# Reading a nanobody interface on a bacterial histidine kinase

The target is a histidine kinase from bacteria, and the binder is a nanobody.

Target sequence: MPVAEICSRGVVIANPDNSLRTVAELMRVHHVGSVVVTRDDAGLCRPLGIITDRDIVLALVAKDVSPDAVSAGDVMSEPLETIDENDEVWTALERMRSRGVRRLPVLGARGELVGIVSADDLLELVAEELSSLARIIGREQRQEVSRRSN

Starting nanobody sequence: QVQLVESGGGLVQAGGSLRLSCAASGRTSSILAMGWFRQAPGKERESVAAILFILRSTHYADSVKGRFTISRDNSKNTVYLQMNSLKPEDTAVYYCAADIPRRRETGEEPLYWGQGTQVTVSS

Predicted starting complex, target first:
């Protein structure tokens, strides 16, 4: 199963020059906990980094800094871990585990941002696969005398 | 819609080997797991083996562990059951099954099934 099958396509983005006030407003309006920082590169949207709501708390509230004084480029996570949309979901799972990241921006064939996949998306898919295992291997052995009415 | 076609069944002497194949067609990119079931005359259908496509793990009934091996080919649309050291009690119709949880629930039969292939193990 390629990552393209399960990734979210409506990615909330910001510029490196956007203030953390702007980034926080994007999170609030779009109901997201993270924003991908991007640049335009020859007409392609290229991801540079990610900012989380945790990053905002640590950068502003914990330090008592104005949200207008800090930019997305100052706070975003680097280096950015990404995944290709045609890579298998297994590769995304392994990369999240080995790199210690919970989200991967998804790249198209030219390195442009086309989506985002999260650890929660992958956990939901793994849970569905374990349910498939239960249907194929195990639950029928515990079944009682079940009868169809009629 | 997914269609499953089993092949490779037949008659074999006890201690012999067979390799069953299950070819999947249709909307196969969403398959999460495939497995083998068997049904002997007068008995309930029982699970034999399963393979998970994302976690890449295999699972076996205790009665076949160490004798049977489930595997998946490079195309990822065909699953095999290698059956070694066959016993007369392995005689059954073997069914391939696939699960595609992206479908909405449609009732009491959530799996896609093949038509079955006969395996007969003579003493």
């Amino acid at each position: 199963m390629p990552v393209a099958e399960i990734c979210s396509r409506g990615v909330v983005i910001a510029n490196p020059d956007n203030s953390l006030r702007t980034v926080a407003e994007l999170m609030r309006v779009h109901h997201v906990g993270s924003v991908v920082v991007t640049r335009d590169d020859a007409g392609l949207c290229r991801p540079l980094g990610i900012i989380t709501d945790r990053d905002i708390v640590l950068a502003l509230v914990a330090k008592d800094v104005s949200p207008d004084a800090v930019s997305a480029g100052d706070v975003m996570s680097e280096p950015l871990e990404t995944i290709d949309e045609n890579d298998e979901v297994w590769t995304a799972l392994e990369r999240m585990r080995s790199r210690g990241v919970r989200r991967l921006p998804v790249l198209g064939a030219r390195g442009e941002l086309v989506g985002i996949v999260s650890a929660d998306d992958l956990l939901e898919l793994v849970a569905e696969e374990l349910s498939s295992l239960a249907r194929i291997i195990g639950r029928e052995q515990r079944q009682e005398v079940s009868r169809r009415s009629n | 819609q997914v269609q499953l076609v089993e092949s490779g069944g037949g008659l074999v002497q006890a201690g012999g080997s067979l390799r069953l194949s299950c070819a999947a067609s249709g909307r196969t990119s969403s398959i999460l797991a495939m497995g083998w079931f068997r049904q002997a005359p007068g008995k309930e259908r029982e699970s034999v083996a399963a393979i998970l496509f994302i976690l890449r793990s295999t699972h076996y009934a205790d009665s076949v562990k160490g004798r049977f091996t489930i595997s998946r080919d490079n195309s990822k649309n065909t699953v095999y059951l290698q059956m070694n050291s066959l016993k007369p009690e392995d005689t059954a119709v073997y069914y391939c099954a696939a699960d595609i949880p992206r479908r909405r629930e449609t009732g009491e039969e959530p799996l896609y099934w093949g038509q079955g292939t006969q395996v007969t193990v003579s003493s």

No lab measurement stands behind anything here: the structures are computed, and each effect is called from a structure prediction model's interface score. Residues are numbered sequentially along each chain.

## 1. L to A at position 52

What happens when a bulky leucine in CDR2 of the starting design, our first reference, shrinks to alanine?

The variant outperforms the reference in silico and becomes the new reference. In the model, L52 lies against the target's E129 and L133, and A52 still reaches both. The pose shifts, however. The binder's A33 now meets S132 and L133, and D99 adds side-chain contact with R135, while H59 gives up L133. The likely reading is that a smaller side chain lets the surrounding interface settle more favorably.

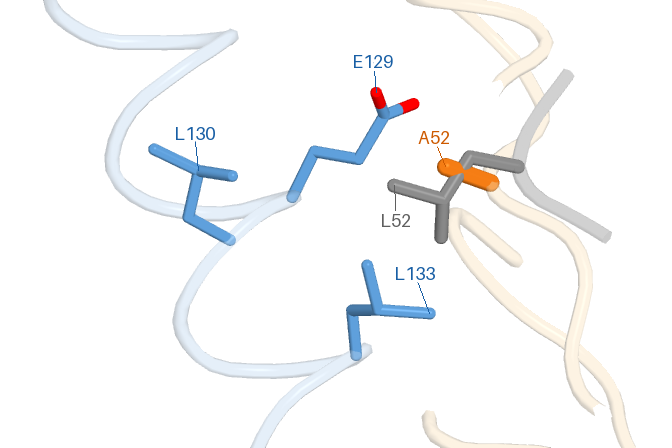
Close-up of L52A, with the old side chain in gray, the new one in orange and target residues E129, L130 and L133 in blue. Throughout, dashed lines are the polar contacts of just the one model drawn; some don't hold up in repeat predictions, and the text doesn't count them.

## 2. I to L at position 54, P to Y at position 101

Can a change of shape in CDR2, paired with a new aromatic ring in CDR3, improve on the A52 design?

Yes: the pair scores above the reference and is carried forward. I54 touches the target's L125 and E129, with a backbone hydrogen bond to E129. L54 keeps all of that and adds W90, through both side-chain contact and a second backbone hydrogen bond. P101 meets only E128, whereas Y101 reaches I6, L125 and E128. Nearby, the binder's R27 gains a salt bridge with E5, while R56 loses W90. Greater hydrophobic and aromatic contact probably helps, but the two swaps arrive together, so neither can claim the gain.

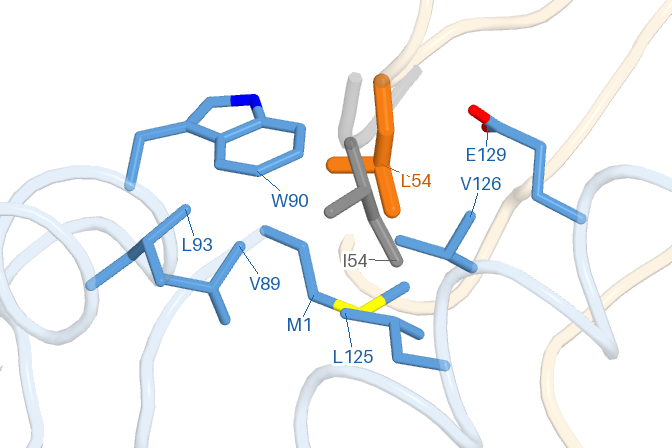
Close-up of I54L, with target residues M1, V89, W90, L93, L125, V126 and E129.

## 3. F to Y at position 53, R to I at position 103

What if F53 in CDR2 gains a hydroxyl group while R103 in CDR3 trades its charge for a greasy side chain?

The calculation disfavors this variant, and the reference stays. Position 53 looks unchanged, since its contact is a backbone hydrogen bond to the target's E129 and Y53 keeps it. Position 103 changes more. The side chain of R103 hydrogen-bonds to the backbone of I6 and C7, and I103 has only a marginal contact with E5. Isoleucine's side chain cannot form hydrogen bonds, which may explain the loss, though the variant does not separate the two swaps.

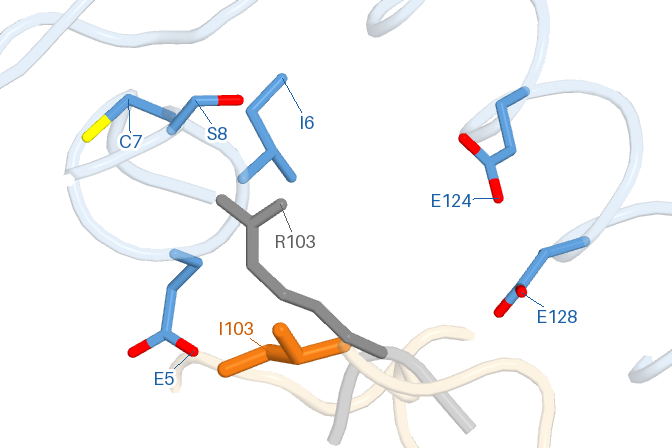
Close-up of R103I, with target residues E5, I6, C7, S8, E124 and E128.

## 4. A to V at position 33

Does a slightly larger hydrophobic side chain in CDR1 buy anything?

By the score, it makes no real difference, so the reference is kept. A33 touches the target's S132, and V33 touches S132, L133 and I136. Elsewhere, the binder's R104 picks up a salt bridge with E124 and R102 a backbone hydrogen bond to E128, while A50 loses I136. On paper this looks like a net gain, and the contacts do not explain why the score stays level.

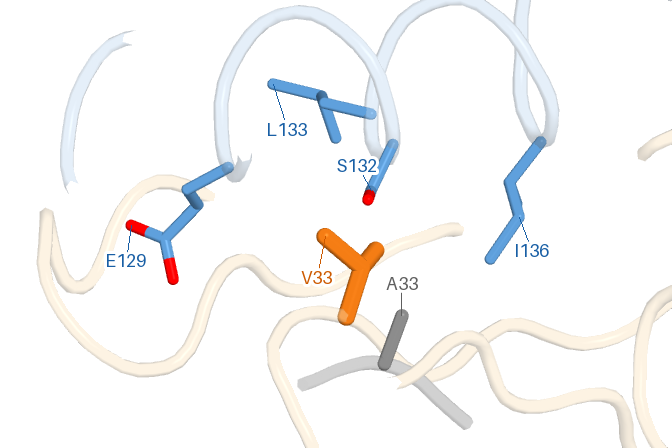
Close-up of A33V, with target residues E129, S132, L133 and I136.

## 5. L to V at position 55, H to M at position 59

Could CDR2 accept a shorter side chain at 55 if a flexible hydrophobic one replaces the histidine at 59?

This variant scores below the reference, which remains in place. L55 lies against the target's E129 and L130 and makes a backbone hydrogen bond to E129. V55 keeps only the hydrogen bond. M59 holds the I137 contact of H59 and adds L133. One inference is that valine is too short to replace leucine's contacts and that the gain at 59 does not compensate, but the swaps are not tried separately.

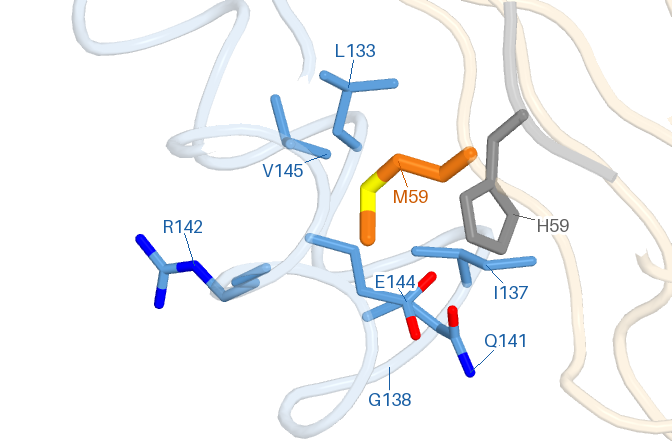
Close-up of H59M, with target residues L133, I137, G138, Q141, R142, E144 and V145.

## 6. A to V at position 33, T to D at position 106, P to S at position 110

Does valine at 33 fare differently alongside two polar swaps in CDR3?

The variant comes out level with the reference, which stays. V33 again reaches the target's S132, L133 and I136. Neither T106 nor D106 has a steady contact, and P110's marginal touch on R135 disappears with S110. The pose shifts: the binder's L32 loses S132 and A50 loses I136, while R102 moves away from the like charge of R135. The level score fits the idea that positions 106 and 110 sit largely outside the working interface.

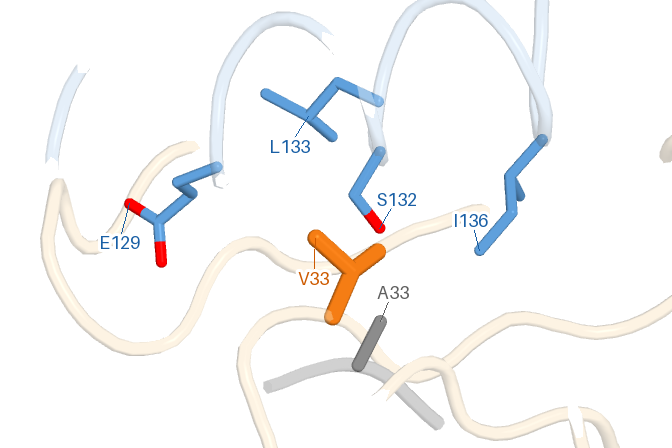
Close-up of A33V in the triple variant, with target residues E129, S132, L133 and I136.

## 7. S to R at position 29, S to K at position 30, D to E at position 99

Two serines in CDR1 become positively charged, and an aspartate in CDR3 becomes one carbon longer. Is that a better match?

It is a large predicted loss, and the reference holds. The new charges do find partners: R29 forms a salt bridge with the target's E5 and a hydrogen bond to N86, and K30 also contacts E5. Yet the binder's R27 loses its own salt bridge with E5. E99 keeps D99's salt bridge with R135 but loses the hydrogen bond to S132. Perhaps the added positive charges merely compete for one glutamate, although the share due to D99E is unknown.

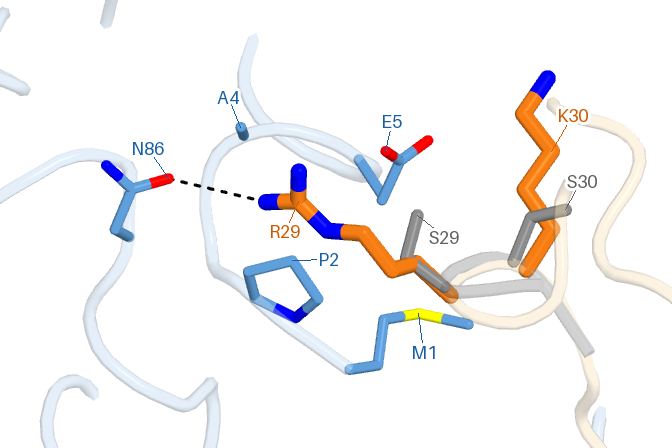
Close-up of S29R and S30K, with target residues M1, P2, A4, E5 and N86.

## 8. E to P at position 109

How much does the side chain of E109, late in CDR3, matter?

Very little, it seems: the variant scores about the same, and the reference is unchanged. E109's contact with the target is a backbone hydrogen bond to R135, and P109 retains it. Since the side chain takes no part in that contact, replacing it plausibly costs nothing.

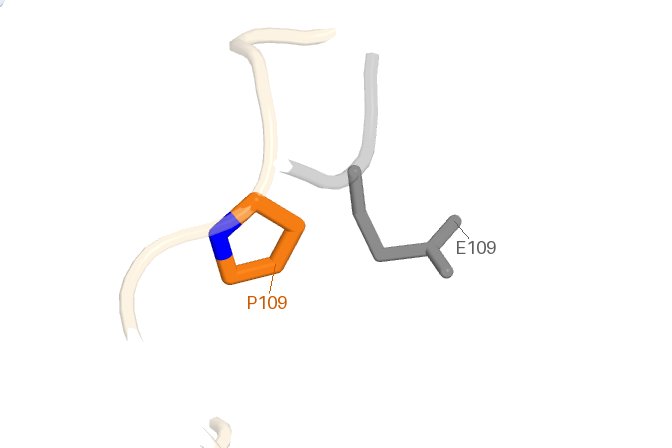
Close-up of E109P, where no target residue is close enough to be drawn.

## 9. L to E at position 32

What does a negative charge do in place of a leucine in CDR1?

It is inferior by the score, and the reference stays. L32 touches the target's M1, E128, E129 and S132. E32 keeps contact with the two glutamates, and its side chain hydrogen-bonds to the backbone of E129, but M1 and S132 are lost. The binder's R104 gains a salt bridge with E124, while F53 loses its backbone hydrogen bond to E129. Repulsion between E32 and the target's E128 and E129 is the likely cause, and here a single swap carries the whole effect.

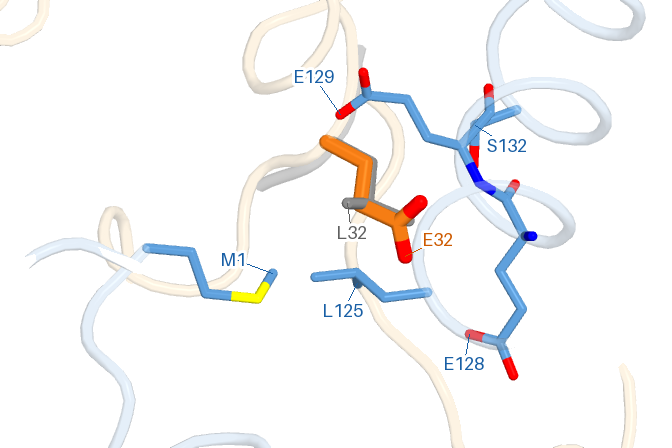
Close-up of L32E, with target residues M1, L125, E128, E129 and S132.

## 10. R to K at position 27

Does it matter which positively charged residue sits at this CDR1 position?

Not measurably in the calculation: the variant ties with the reference, which is retained. R27 forms a salt bridge with the target's E5, and so does K27. The positive charge, rather than the exact side chain, appears to be what counts.

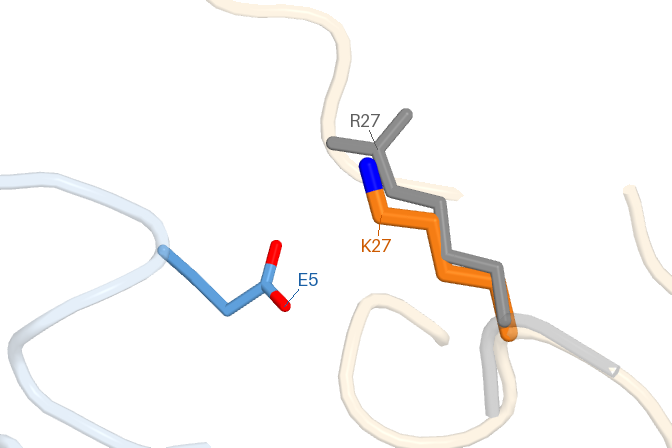
Close-up of R27K, with target residue E5.

## 11. A to D at position 52, L to I at position 54, L to K at position 55

Can CDR2 take two charged residues and a reshaped hydrophobic one at once?

The calculation strongly disfavors it, so the reference remains. The model cannot place this variant reliably, which leaves no new contacts to interpret. In the reference, A52 touches the target's E129 and L133, L54 meets W90, L125 and E129, and L55 meets E129 and L130. An aspartate at 52 would probably face repulsion from E129, but with three swaps the blame cannot be assigned.

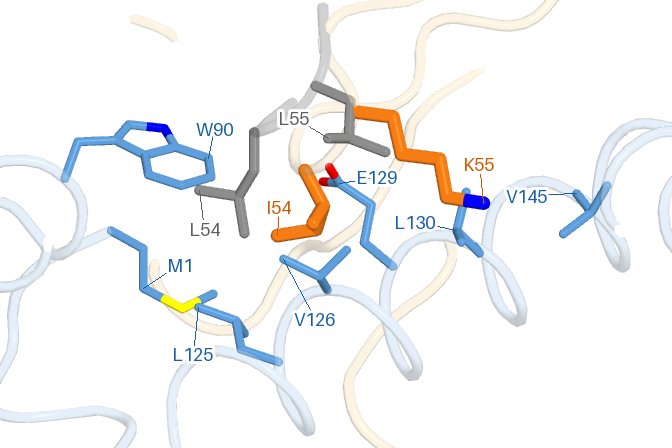
Close-up of L54I and L55K, with the variant laid onto the earlier design's pose, and target residues M1, W90, L125, V126, E129, L130 and V145.

## 12. S to A at position 30, S to I at position 57, R to K at position 102

What if two serines, one in CDR1 and one in CDR2, become hydrophobic while a CDR3 arginine becomes lysine?

This trio is superior by the score and becomes the new reference. A30 has the same marginal contact with the target's M1 and E5 as S30. K102, like R102, sits near the like charge of R135. The clearest direct change is at 57, where serine only grazes L133 and isoleucine rests firmly against it. Elsewhere, the binder's L55 reaches W90 and R104 forms a salt bridge with E124. Hydrophobic contact between I57 and L133 is a plausible contributor, not a proven one, because the swaps come together.

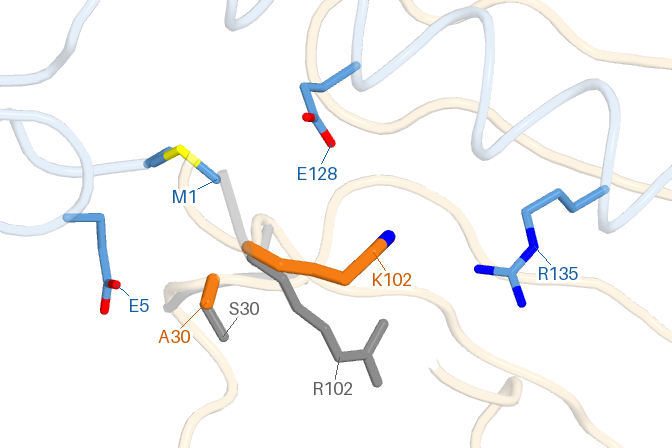
Close-up of R102K and S30A, with target residues M1, E5, E128 and R135.

## 13. S to K at position 29, L to W at position 55, L to D at position 111

Can a large aromatic ring at 55 pay for new charges in CDR1 and CDR3?

The variant falls far below the reference, which is kept. S29 touches the target's P2 and E5 and hydrogen-bonds to E5, but K29 touches only P2. W55 contacts W90, V126 and E129, yet loses L130 and the backbone hydrogen bond to E129. L111 lies against R135 and I136, whereas D111 has no steady contact. The binder's R104 also loses its salt bridge with E124. Replacing a hydrophobic residue with a charged one beside I136 probably hurts, though its share of the loss is unclear.

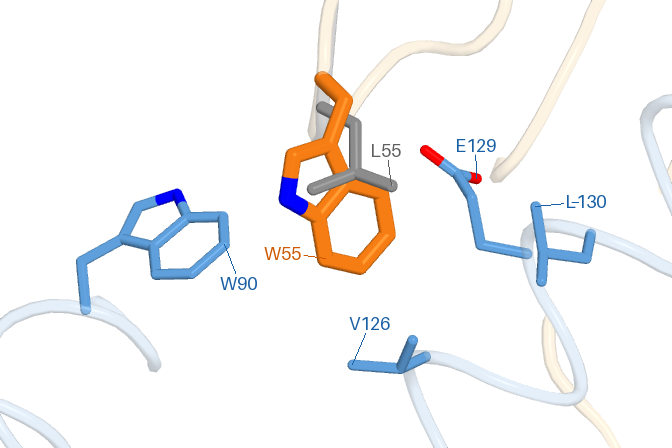
Close-up of L55W, with target residues W90, V126, E129 and L130.

## 14. A to L at position 50, D to E at position 99

Do a bigger CDR2 side chain and a longer CDR3 acid fit?

Together they bring a large predicted loss, and the reference stands. L50 still meets the target's I136, as A50 does. E99 keeps the hydrogen bond to S132 and the salt bridge with R135, but now lies near the like charge of E128. Around them, the binder's A33 loses S132, and S47 loses its contacts with I136 and I137. The extra size at both positions may disturb a close fit, and neither swap is isolated.

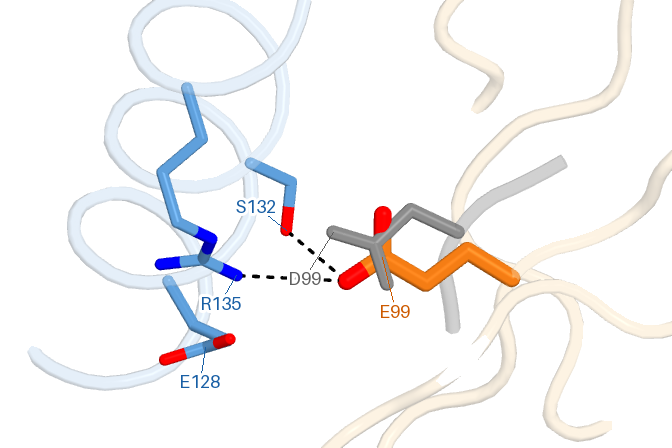
Close-up of D99E, with target residues E128, S132 and R135.

## 15. L to D at position 54, L to A at position 55, Y to F at position 101

How much does CDR2 depend on its neighboring leucines, when Y101 in CDR3 also loses its hydroxyl?

A great deal, on this evidence: the variant scores far below the reference, which stays. D54 keeps its backbone hydrogen bonds and adds a side-chain one to the backbone of the target's M1, but it loses L125 and sits near the like charges of E88 and E129. A55 keeps its backbone hydrogen bond to E129 but gives up W90 and L130. F101 preserves Y101's contacts with I6, L125 and E128. Charge repulsion at 54 is a likely factor within a combined loss.

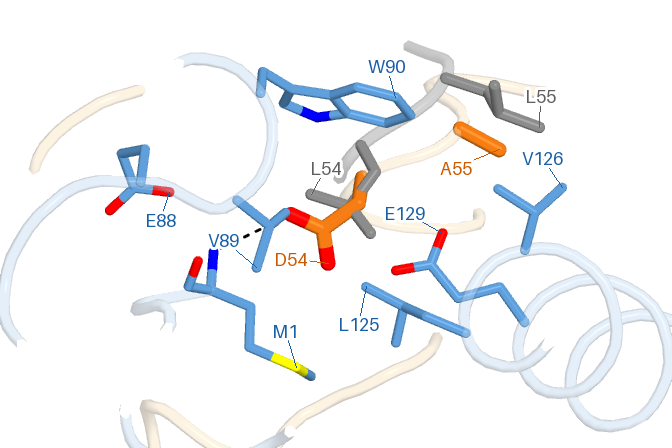
Close-up of L54D and L55A, with target residues M1, E88, V89, W90, L125, V126 and E129.

## 16. I to Y at position 31, A to R at position 52, L to N at position 55

Would larger or more polar side chains in CDR1 and CDR2 serve instead?

The variant is far inferior by the score, and the reference is not replaced. Again the model gives no dependable placement, so only the contacts at risk can be named. I31 has a slight contact with the target's M1, A52 touches E129 and L133, and L55 meets W90 and L130. Polar asparagine is probably a poor partner for that last pair, but the three swaps cannot be untangled.

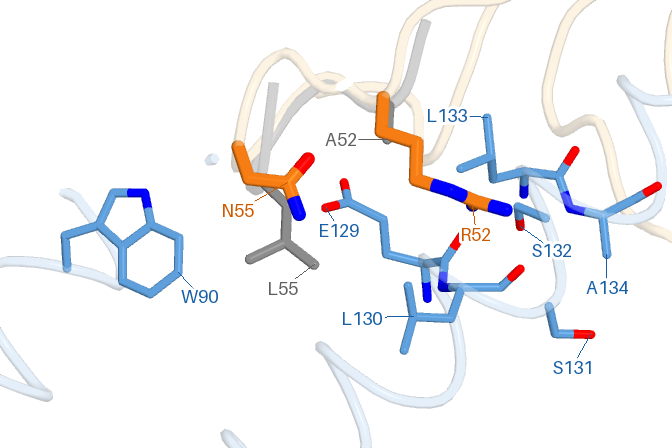
Close-up of L55N and A52R, with the variant laid onto the earlier design's pose, and target residues W90, E129, L130, S131, S132, L133 and A134.

## The best design

The overall best is the variant from trial 12, which scores far above the starting design. It carries S30A, L52A, I54L, S57I, P101Y and R102K.

Best nanobody sequence: QVQLVESGGGLVQAGGSLRLSCAASGRTSAILAMGWFRQAPGKERESVAAIAFLLRITHYADSVKGRFTISRDNSKNTVYLQMNSLKPEDTAVYYCAADIYKRRETGEEPLYWGQGTQVTVSS

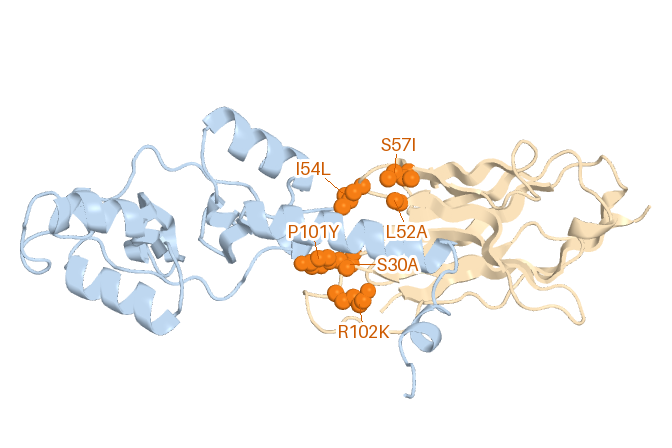
The whole final complex, with the target in pale blue, the binder in pale orange and the side chains that differ from the start as orange spheres.

## What this target wants from a binder

The predictions favor a hydrophobic core in CDR2. Leucines at 54 and 55 meet W90, L125 and L130, and every variant that alters 55 scores lower, always in company with other swaps. Position 52 favors a small residue: alanine alone beats leucine, while aspartate and arginine appear only in variants that fail badly. Isoleucine at 57 is a promising partner for L133.

Around that core, polar contacts need the right charge. The target offers acids at E5, E124, E128 and E129, so a positive residue suits position 27, where arginine and lysine tie, and R104 can pair with E124. More positive charge is not automatically better, as the variants with charged residues at 29 suggest. Negative charge near these acids is best avoided: L32E shows this alone, and L54D agrees in combination. On the other side, D99 pairs with R135 and S132, and both variants with glutamate there lose heavily, though never as single swaps.

In CDR3, the predictions favor an aromatic residue at 101 and, more tentatively, arginine at 103 and leucine at 111. Some positions are forgiving: 33 accepts alanine or valine, and 109 accepts proline. Design effort is better spent on keeping the CDR2 leucines, the small residue at 52 and the charge pairs intact.